# Reading side-chain swaps in a nanobody against an FGD5-like protein

The target is a sequence from FYVE, RhoGEF and PH domain-containing protein 5-like isoform X1 of the fish Notothenia coriiceps, possibly a single domain.

Target sequence: MSITQVTVTEEGSISGALQRSKKTKRNWKKLWFLLRDKVLYTYRVQEEKVASESLPLLGFTVKLPEKQWGEEEANVFQLYHKNTLYYSFRAEDTYTAERWVNAMEEATVL

Starting nanobody (VHH): QVQLQESGGGLVQAGGSLRLSCAASGSVSSDDYMGWYRQAPGKQREFVAISYDGLILYAGSVKGRFTISRDNAKNTVYLQMNSLEPEDTAVYYCNVFQNGEDYWGQGTQVTVSA

In silico complex, binder last:
């Protein structure tokens, strides 16, 4: 039994598990993320107290992959800086993907 | 390539202030990111503040206490740190993010004593 959870707190904060790949879809790793105050914090696991990465999203663009990525990537969304793919993320379901896309898009601007 | 040199770190009592500077050598434009990260003992490098295309973003933990400013003519970024707390103790790193690449300085130690 697999449960994907998305926790949404007061304005501007969302956390949960996503798979992440740097630039390609071959190296998916399941990580825990917290988006707070327009900064995306990455944790190896939910229980860790110290983030392994903190990425300010200002100036990034959220995009959905082109159709050539295939149908199995329906819950994938991507962070770009200008024309360069920075990270790809994959959510467990469509609802989770939409929540994260909306939250990240809001965090890319002040 | 970009080379970065930080200065201004030191020891200060809680509640005190410090101002960090970072000069970049090489070509940096106003729409490149210049900013500050920090790494406390036993932790990973974490975001503090950035300046990008005239916009500024702070980590929540420093908002209201720290101020980033940037002089594009000198390729220099500053971090004014006020109301310092022991939890601000860390090595502070200057960062430039340009063309998909991160550039880092050697870091400057900031120690805030109780």
């Amino acid at each position: 039994m697999s449960i994907t959870q998305v926790t949404v707190t007061e304005e501007g904060s969302i956390s949960g598990a996503l798979q992440r790949s740097k630039k390609t879809k071959r190296n998916w790793k399941k990580l825990w993320f917290l988006l707070r105050d327009k900064v995306l914090y990455t944790y190896r696991v939910q229980e860790e107290k110290v983030a392994s990465e903190s990425l300010p999203l200002l100036g990034f663009t959220v995009k959905l992959p082109e159709k050539q990525w295939g149908e199995e990537e329906a819950n994938v969304f991507q962070l770009y800086h200008k024309n360069t793919l920075y990270y790809s993320f994959r959510a467990e379901d469509t609802y989770t993907a939409e929540r994260w896309v909306n939250a990240m898009e809001e965090a890319t601007v002040l | 390539q970009v080379q970065l040199q930080e200065s201004g770190g030191g020891l200060v009592q809680a509640g005190g202030s410090l101002r960090l500077s970072c000069a970049a050598s090489g070509s940096v434009s106003s729409d490149d990111y210049m900013g500050w990260y920090r790494q406390a003992p036993g932790k990973q490098r974490e975001f503090v503040a950035i300046s990008y295309d005239g916009l500024i973003l702070y980590a929540g933990s420093v908002k209201g206490r720290f101020t980033i400013s940037r002089d594009n003519a000198k390729n220099t970024v500053y971090l004014q740190m006020n109301s310092l707390e022991p939890e601000d103790t860390a090595v502070y790193y200057c960062n430039v993010f340009q063309n998909g690449e991160d550039y880092w300085g050697q870091g400057t130690q900031v120690t805030v004593s109780a």

The site spans several strands and their adjoining loops. Target residues there include nonpolar P56, L58 and L110, the rings of H81 and Y86, and positively charged K38 and K82. Numbering runs sequentially along each chain, without an antibody scheme, and every swap is in the binder.

All structures and outcomes here are computed predictions, so real binding may differ. Each mutant is built from, and compared with, the current lead, which is initially the starting nanobody.

## 1. F97Y

How is F97Y, in CDR3, predicted to bind compared with the current lead?

Result: More weakly. Both rings rest against target H81 and Y86. The added hydroxyl gains no hydrogen bond, which may make it costly to bury. The binder keeps F97.

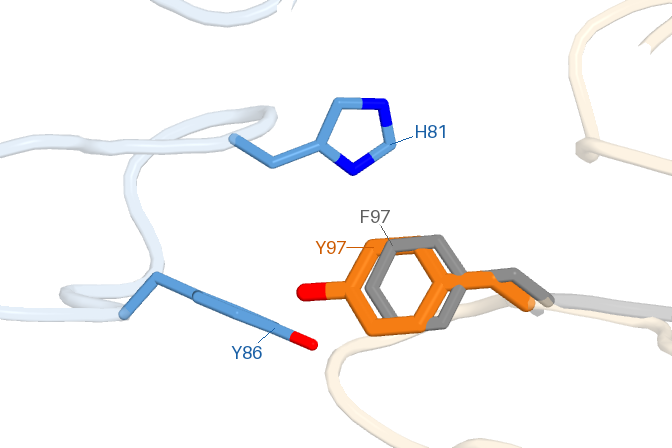
F97Y beside target H81 and Y86, with the old side chain gray, the new one orange and target residues blue. The close-ups each come from a single predicted structure, whose polar contacts are dashed; the discussion ignores those that don't recur across predictions.

## 2. L57K

Is L57K, in CDR2, expected to be a better, worse or equivalent binder?

Result: Much worse. The leucine lies against target K38, P56 and L58, whereas the mutant cannot be placed reliably. A positive charge probably suits neither the nonpolar patch nor the neighboring lysine.

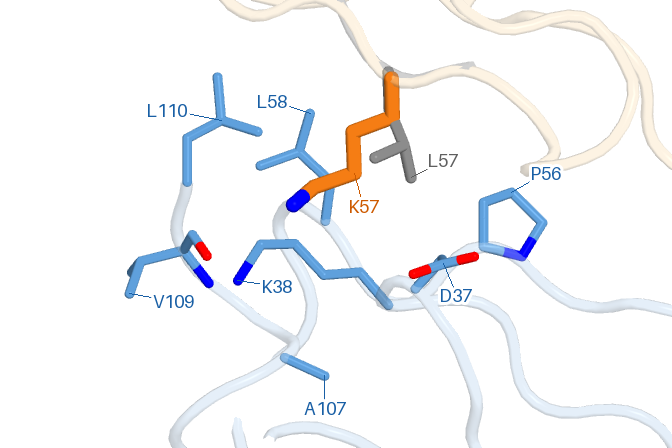
L57K overlaid on the lead's pose, near target K38, P56 and L58.

## 3. I50P

Is the predicted effect of I50P, in CDR2, beneficial, detrimental or neutral?

Result: Strongly detrimental. The isoleucine contacts target P56, and with proline the model finds no dependable binding arrangement. Proline lacks a backbone NH and restricts the chain, so it may distort the binder itself.

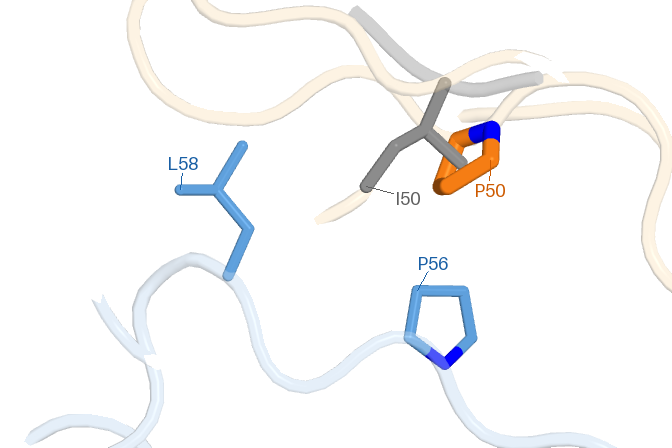
I50P near target P56 and L58.

## 4. I50P+L57N

In the model, does the CDR2 pair I50P+L57N tighten or loosen the complex?

Result: It loosens it greatly. Both original side chains touch target P56, and the mutant's placement is uncertain. I50P is already this damaging alone, so the asparagine's effect cannot be read.

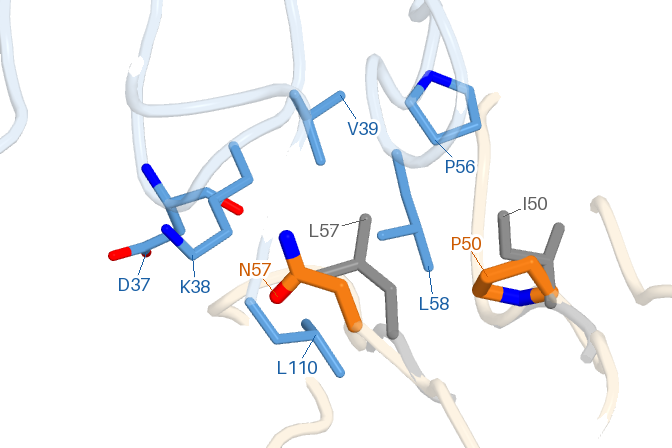
I50P+L57N overlaid on the lead's pose, near target K38, P56 and L58.

## 5. I50V+L55I

How does the predicted binding of I50V+L55I, both in CDR2, compare with the current lead's?

Result: It is far weaker. Valine, one carbon shorter, loses steady contact with target P56. I55 still meets target L58 and L110, and binder Q44 gains target V50. Lost reach at position 50 is plausible, but the new branching at 55 could also matter.

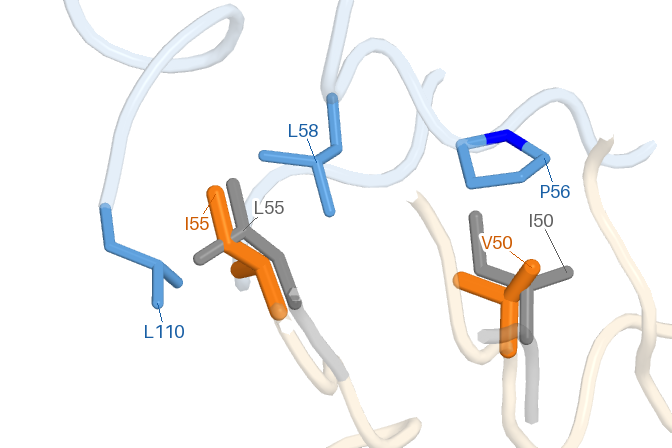
I50V+L55I near target P56, L58 and L110.

## 6. Y33R

Should Y33R, in CDR1, make a better, worse or equivalent binder?

Result: A better one, by prediction, and it becomes the current lead. Tyrosine hydrogen-bonds to target H81 and the L58 backbone. Arginine gives up the H81 bond but reaches the backbones of both P56 and L58, a natural role for its several donor groups.

Binder N99 and G100 also gain backbone hydrogen bonds to target H81, and N99 another to T84. These may help offset two lost contacts, binder K43 with target V50 and binder L57 with target L58.

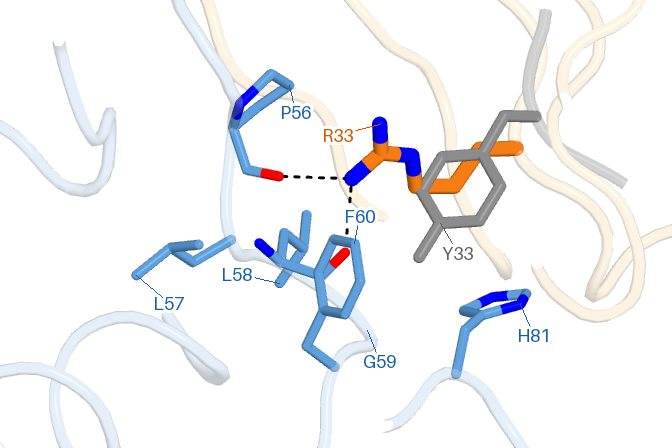
Y33R beside target P56, L58 and H81.

## 7. R33S

Which label fits R33S in the model: beneficial, detrimental or neutral?

Result: Highly detrimental. Arginine's bonds to the target P56 and L58 backbones vanish, and serine makes no consistent contact. It can donate a hydrogen bond but is probably too short to deliver one here.

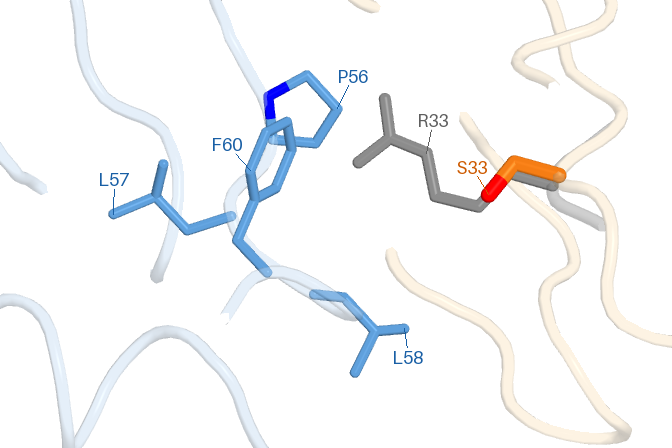
R33S near target P56, L58 and F60.

## 8. L57Y

Does L57Y tighten or loosen the modelled complex?

Result: It loosens it sharply. Leucine sits against target K38, while the tyrosine mutant has no trustworthy placement. Since lysine also fares badly, this spot may be selective for shape as well as chemistry.

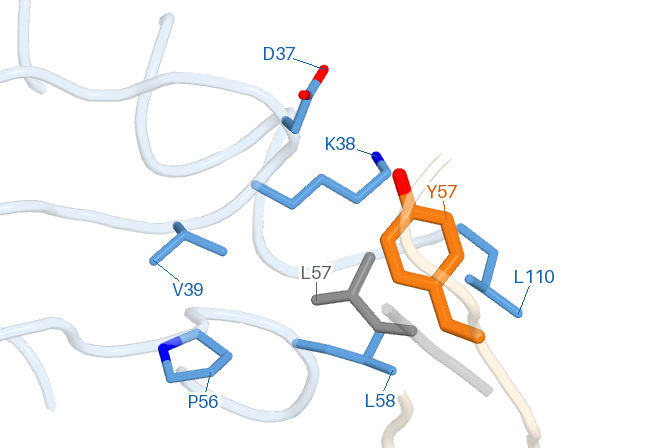
L57Y near target K38, P56 and L58.

## 9. R33F+L55D

How is R33F+L55D expected to bind relative to the current lead?

Result: More weakly. F33 touches target L58, G59 and H81 but cannot replace arginine's hydrogen bonds. D55 puts a charge against target L58 and L110, and binder N99 loses its bonds to target H81 and T84. Either swap could be responsible.

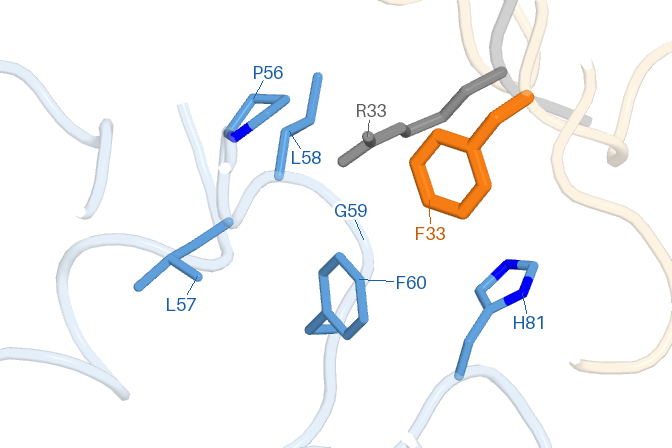
The R33F swap of this mutant, beside target P56, L58, G59 and H81.

## 10. D32F+Q98N

Does the model rate D32F+Q98N, in CDR1 and CDR3, as better, worse or equivalent?

Result: About equivalent, so the current lead stays. F32 gives up a salt bridge and only grazes target K82. N98 hydrogen-bonds to that lysine, where glutamine merely brushed target H81, and binder N99 adds bonds to target N83 and T84. Gains and losses may cancel.

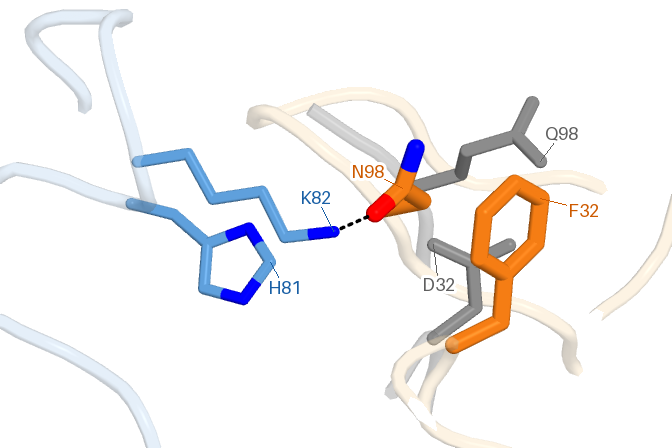
D32F+Q98N beside target H81 and K82.

## 11. L55T+F97S

Is L55T+F97S predicted to be beneficial, detrimental or neutral?

Result: Severely detrimental. F97 nestles among target F60, H81 and Y86, while serine only skims the last two. T55 keeps leucine's partners, target L58 and L110, but binder N99 loses two hydrogen bonds. Removing the ring is a likely cost, though neither swap is isolated.

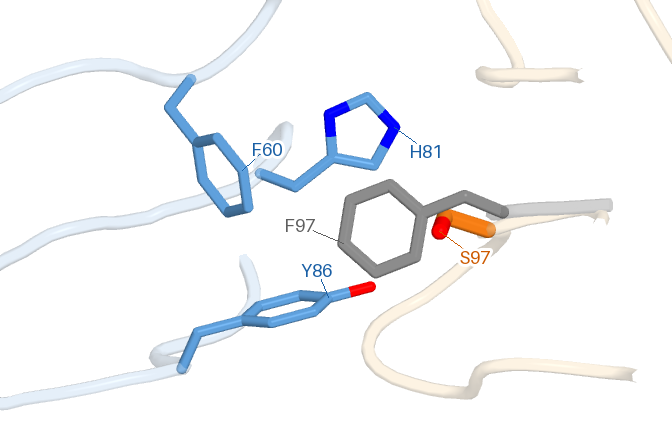
The F97S swap of this mutant, near target F60, H81 and Y86.

## 12. F97Y+D102N

In the model, does the CDR3 pair F97Y+D102N tighten or loosen the complex?

Result: It tightens it, and both swaps are carried forward. Y97 keeps target H81 and Y86 but loses F60, and N102 preserves aspartate's hydrogen bond to target Y86 without the charge. Binder D31 gains contacts with target H81 and K82 as N99 and G100 lose their backbone bonds.

F97Y alone hurt the starting design, so its effect may depend on N102 or R33, or D102N may outweigh it. The contacts do not settle this.

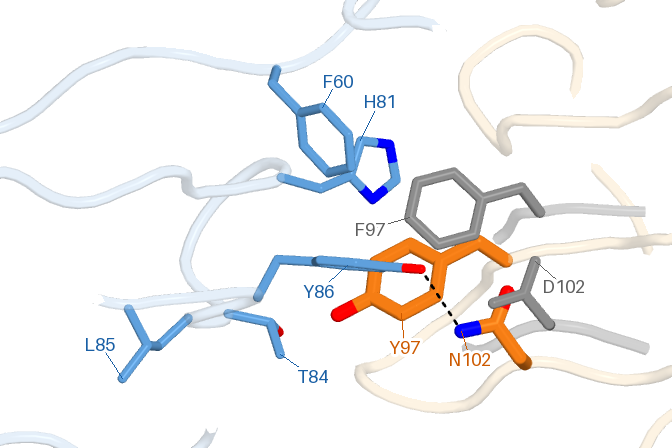
F97Y+D102N beside target F60, H81 and Y86.

## 13. L57M

How does L57M compare with the current lead in predicted binding?

Result: It binds far more weakly. Methionine keeps target K38, P56 and L58 but loses L110, and binder D31, R33 and Y37 each lose a contact. Being nonpolar is apparently not enough: leucine's branched shape may fit better than a flexible chain.

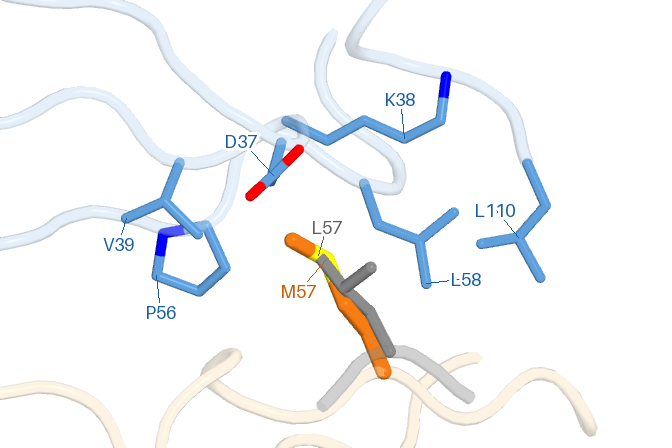
L57M among target K38, P56, L58 and L110.

## 14. D32W+Y52L

Is D32W+Y52L, in CDR1 and CDR2, likely to be a better, worse or equivalent binder?

Result: Much worse in the prediction. W32 only brushes target H81, and the salt bridges from binder D31 and D32 to target K82 both disappear. L52 retains target G59 but loses tyrosine's contact with L58. Lost charge pairing and lost ring surface may both contribute.

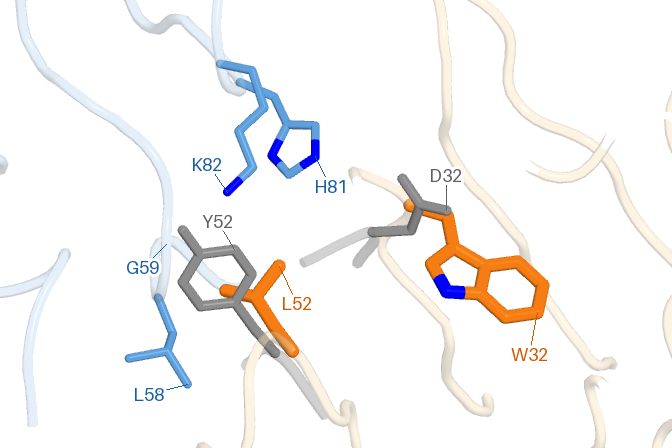
D32W+Y52L near target L58, G59, H81 and K82.

## 15. D31E+D32Y

Is the computed effect of the CDR1 pair D31E+D32Y beneficial, detrimental or neutral?

Result: Detrimental. E31 keeps a salt bridge to target K82 but loses aspartate's backbone bond to H81. Y32 drops the other bridge and finds no lasting partner. Binder R33, Y37 and I50 also lose contacts, so the cost may be spread across the interface.

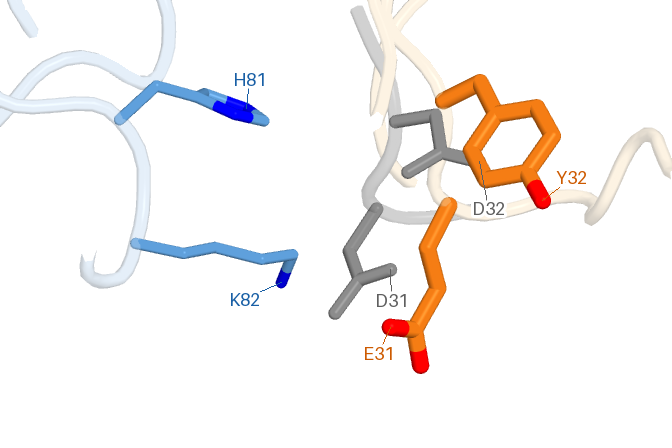
D31E+D32Y near target H81 and K82.

## 16. R33V

Does R33V tighten or loosen the predicted complex?

Result: It loosens it greatly. Arginine bonds to the target P56 and L58 backbones and lies against G59, F60 and H81. With valine, which is short and has no side-chain donor, the model cannot settle on a placement. As with serine, reach seems to be missing.

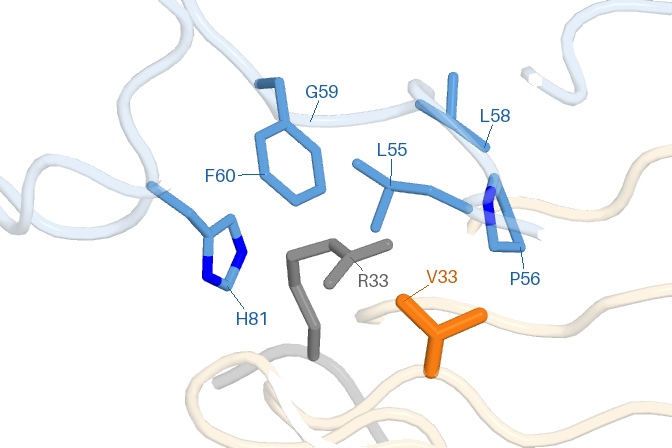
R33V near target P56, L58, F60 and H81.

## 17. R33Y

How is R33Y predicted to bind compared with the current lead?

Result: More tightly, and it becomes the current lead. The restored tyrosine keeps the bond to the target L58 backbone, adds one to H81, and rests against P56 and F60. The binder shifts: its Y37 leaves target P56 for Y41 and S54, its Q44 meets target Y43, and its D32 lets go of target K82.

Arginine beat tyrosine earlier, so the preference seems to depend on the two CDR3 swaps made since.

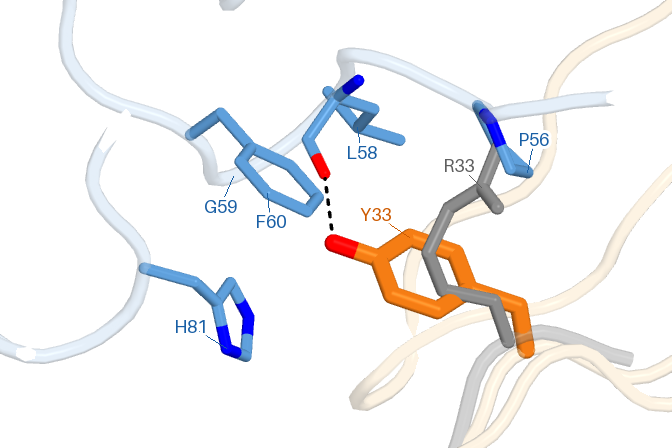
R33Y beside target P56, L58, F60 and H81, with the old binder overlaid on the new pose.

## 18. D31S

Does the model make D31S a better, worse or equivalent binder?

Result: Roughly equivalent, so D31 stays. Serine trades the salt bridge to target K82 for a glancing contact. That bridge may add little, as is common for charge pairs exposed to water.

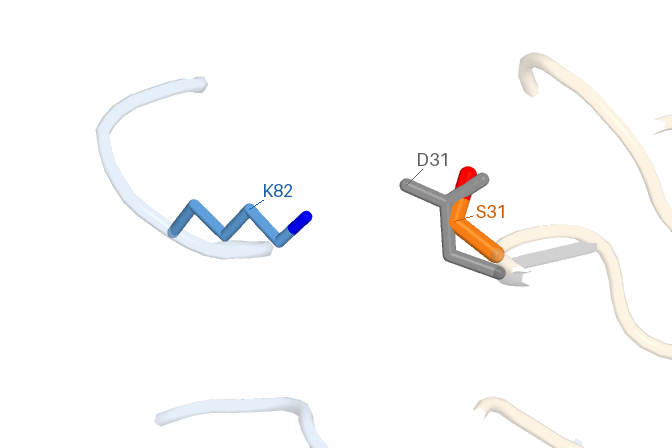
D31S beside target K82.

## The resulting design

The best design overall is mutant 17. It differs from the start only by F97Y+D102N, yet is predicted to bind far better, with a confidently modelled interface.

Final sequence: QVQLQESGGGLVQAGGSLRLSCAASGSVSSDDYMGWYRQAPGKQREFVAISYDGLILYAGSVKGRFTISRDNAKNTVYLQMNSLEPEDTAVYYCNVYQNGENYWGQGTQVTVSA

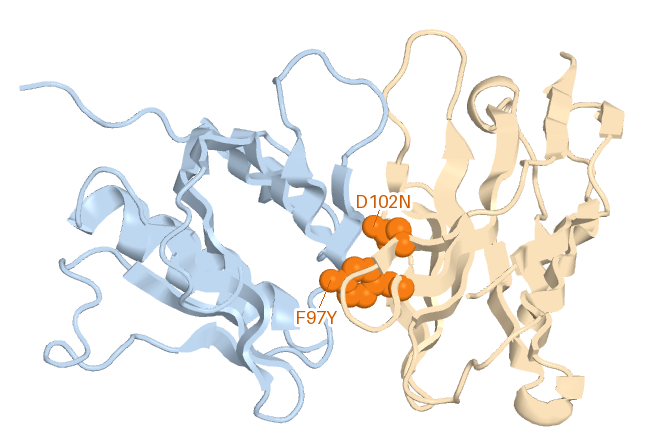
The final complex, with the target pale blue, the binder pale orange and side chains that differ from the start as orange spheres.

## What this target wants from a binder

The predictions favor a long hydrogen-bond donor at binder position 33 that reaches the target L58 backbone. Tyrosine does best alongside Y97 and N102. In the final pose, Y97 bonds to target E53 and lies against L55, P56 and Y86, while N102 bonds to the target S54 backbone.

In CDR2, they favor keeping I50, Y52, L55 and L57 against the largely nonpolar surface of target P56, L58 and L110, although only 50 and 57 are tested singly. Binder framework residues, including Y37, Q44 and F47, extend the interface but are never varied. Salt bridges to target K82 appear individually dispensable.

The modelled results argue against short side chains at 33, proline at 50, and lysine, tyrosine or even methionine at 57. Losing the ring at 52 or 97 also looks risky, on evidence from paired swaps. A swap disfavored in one design can deserve another try once other positions change.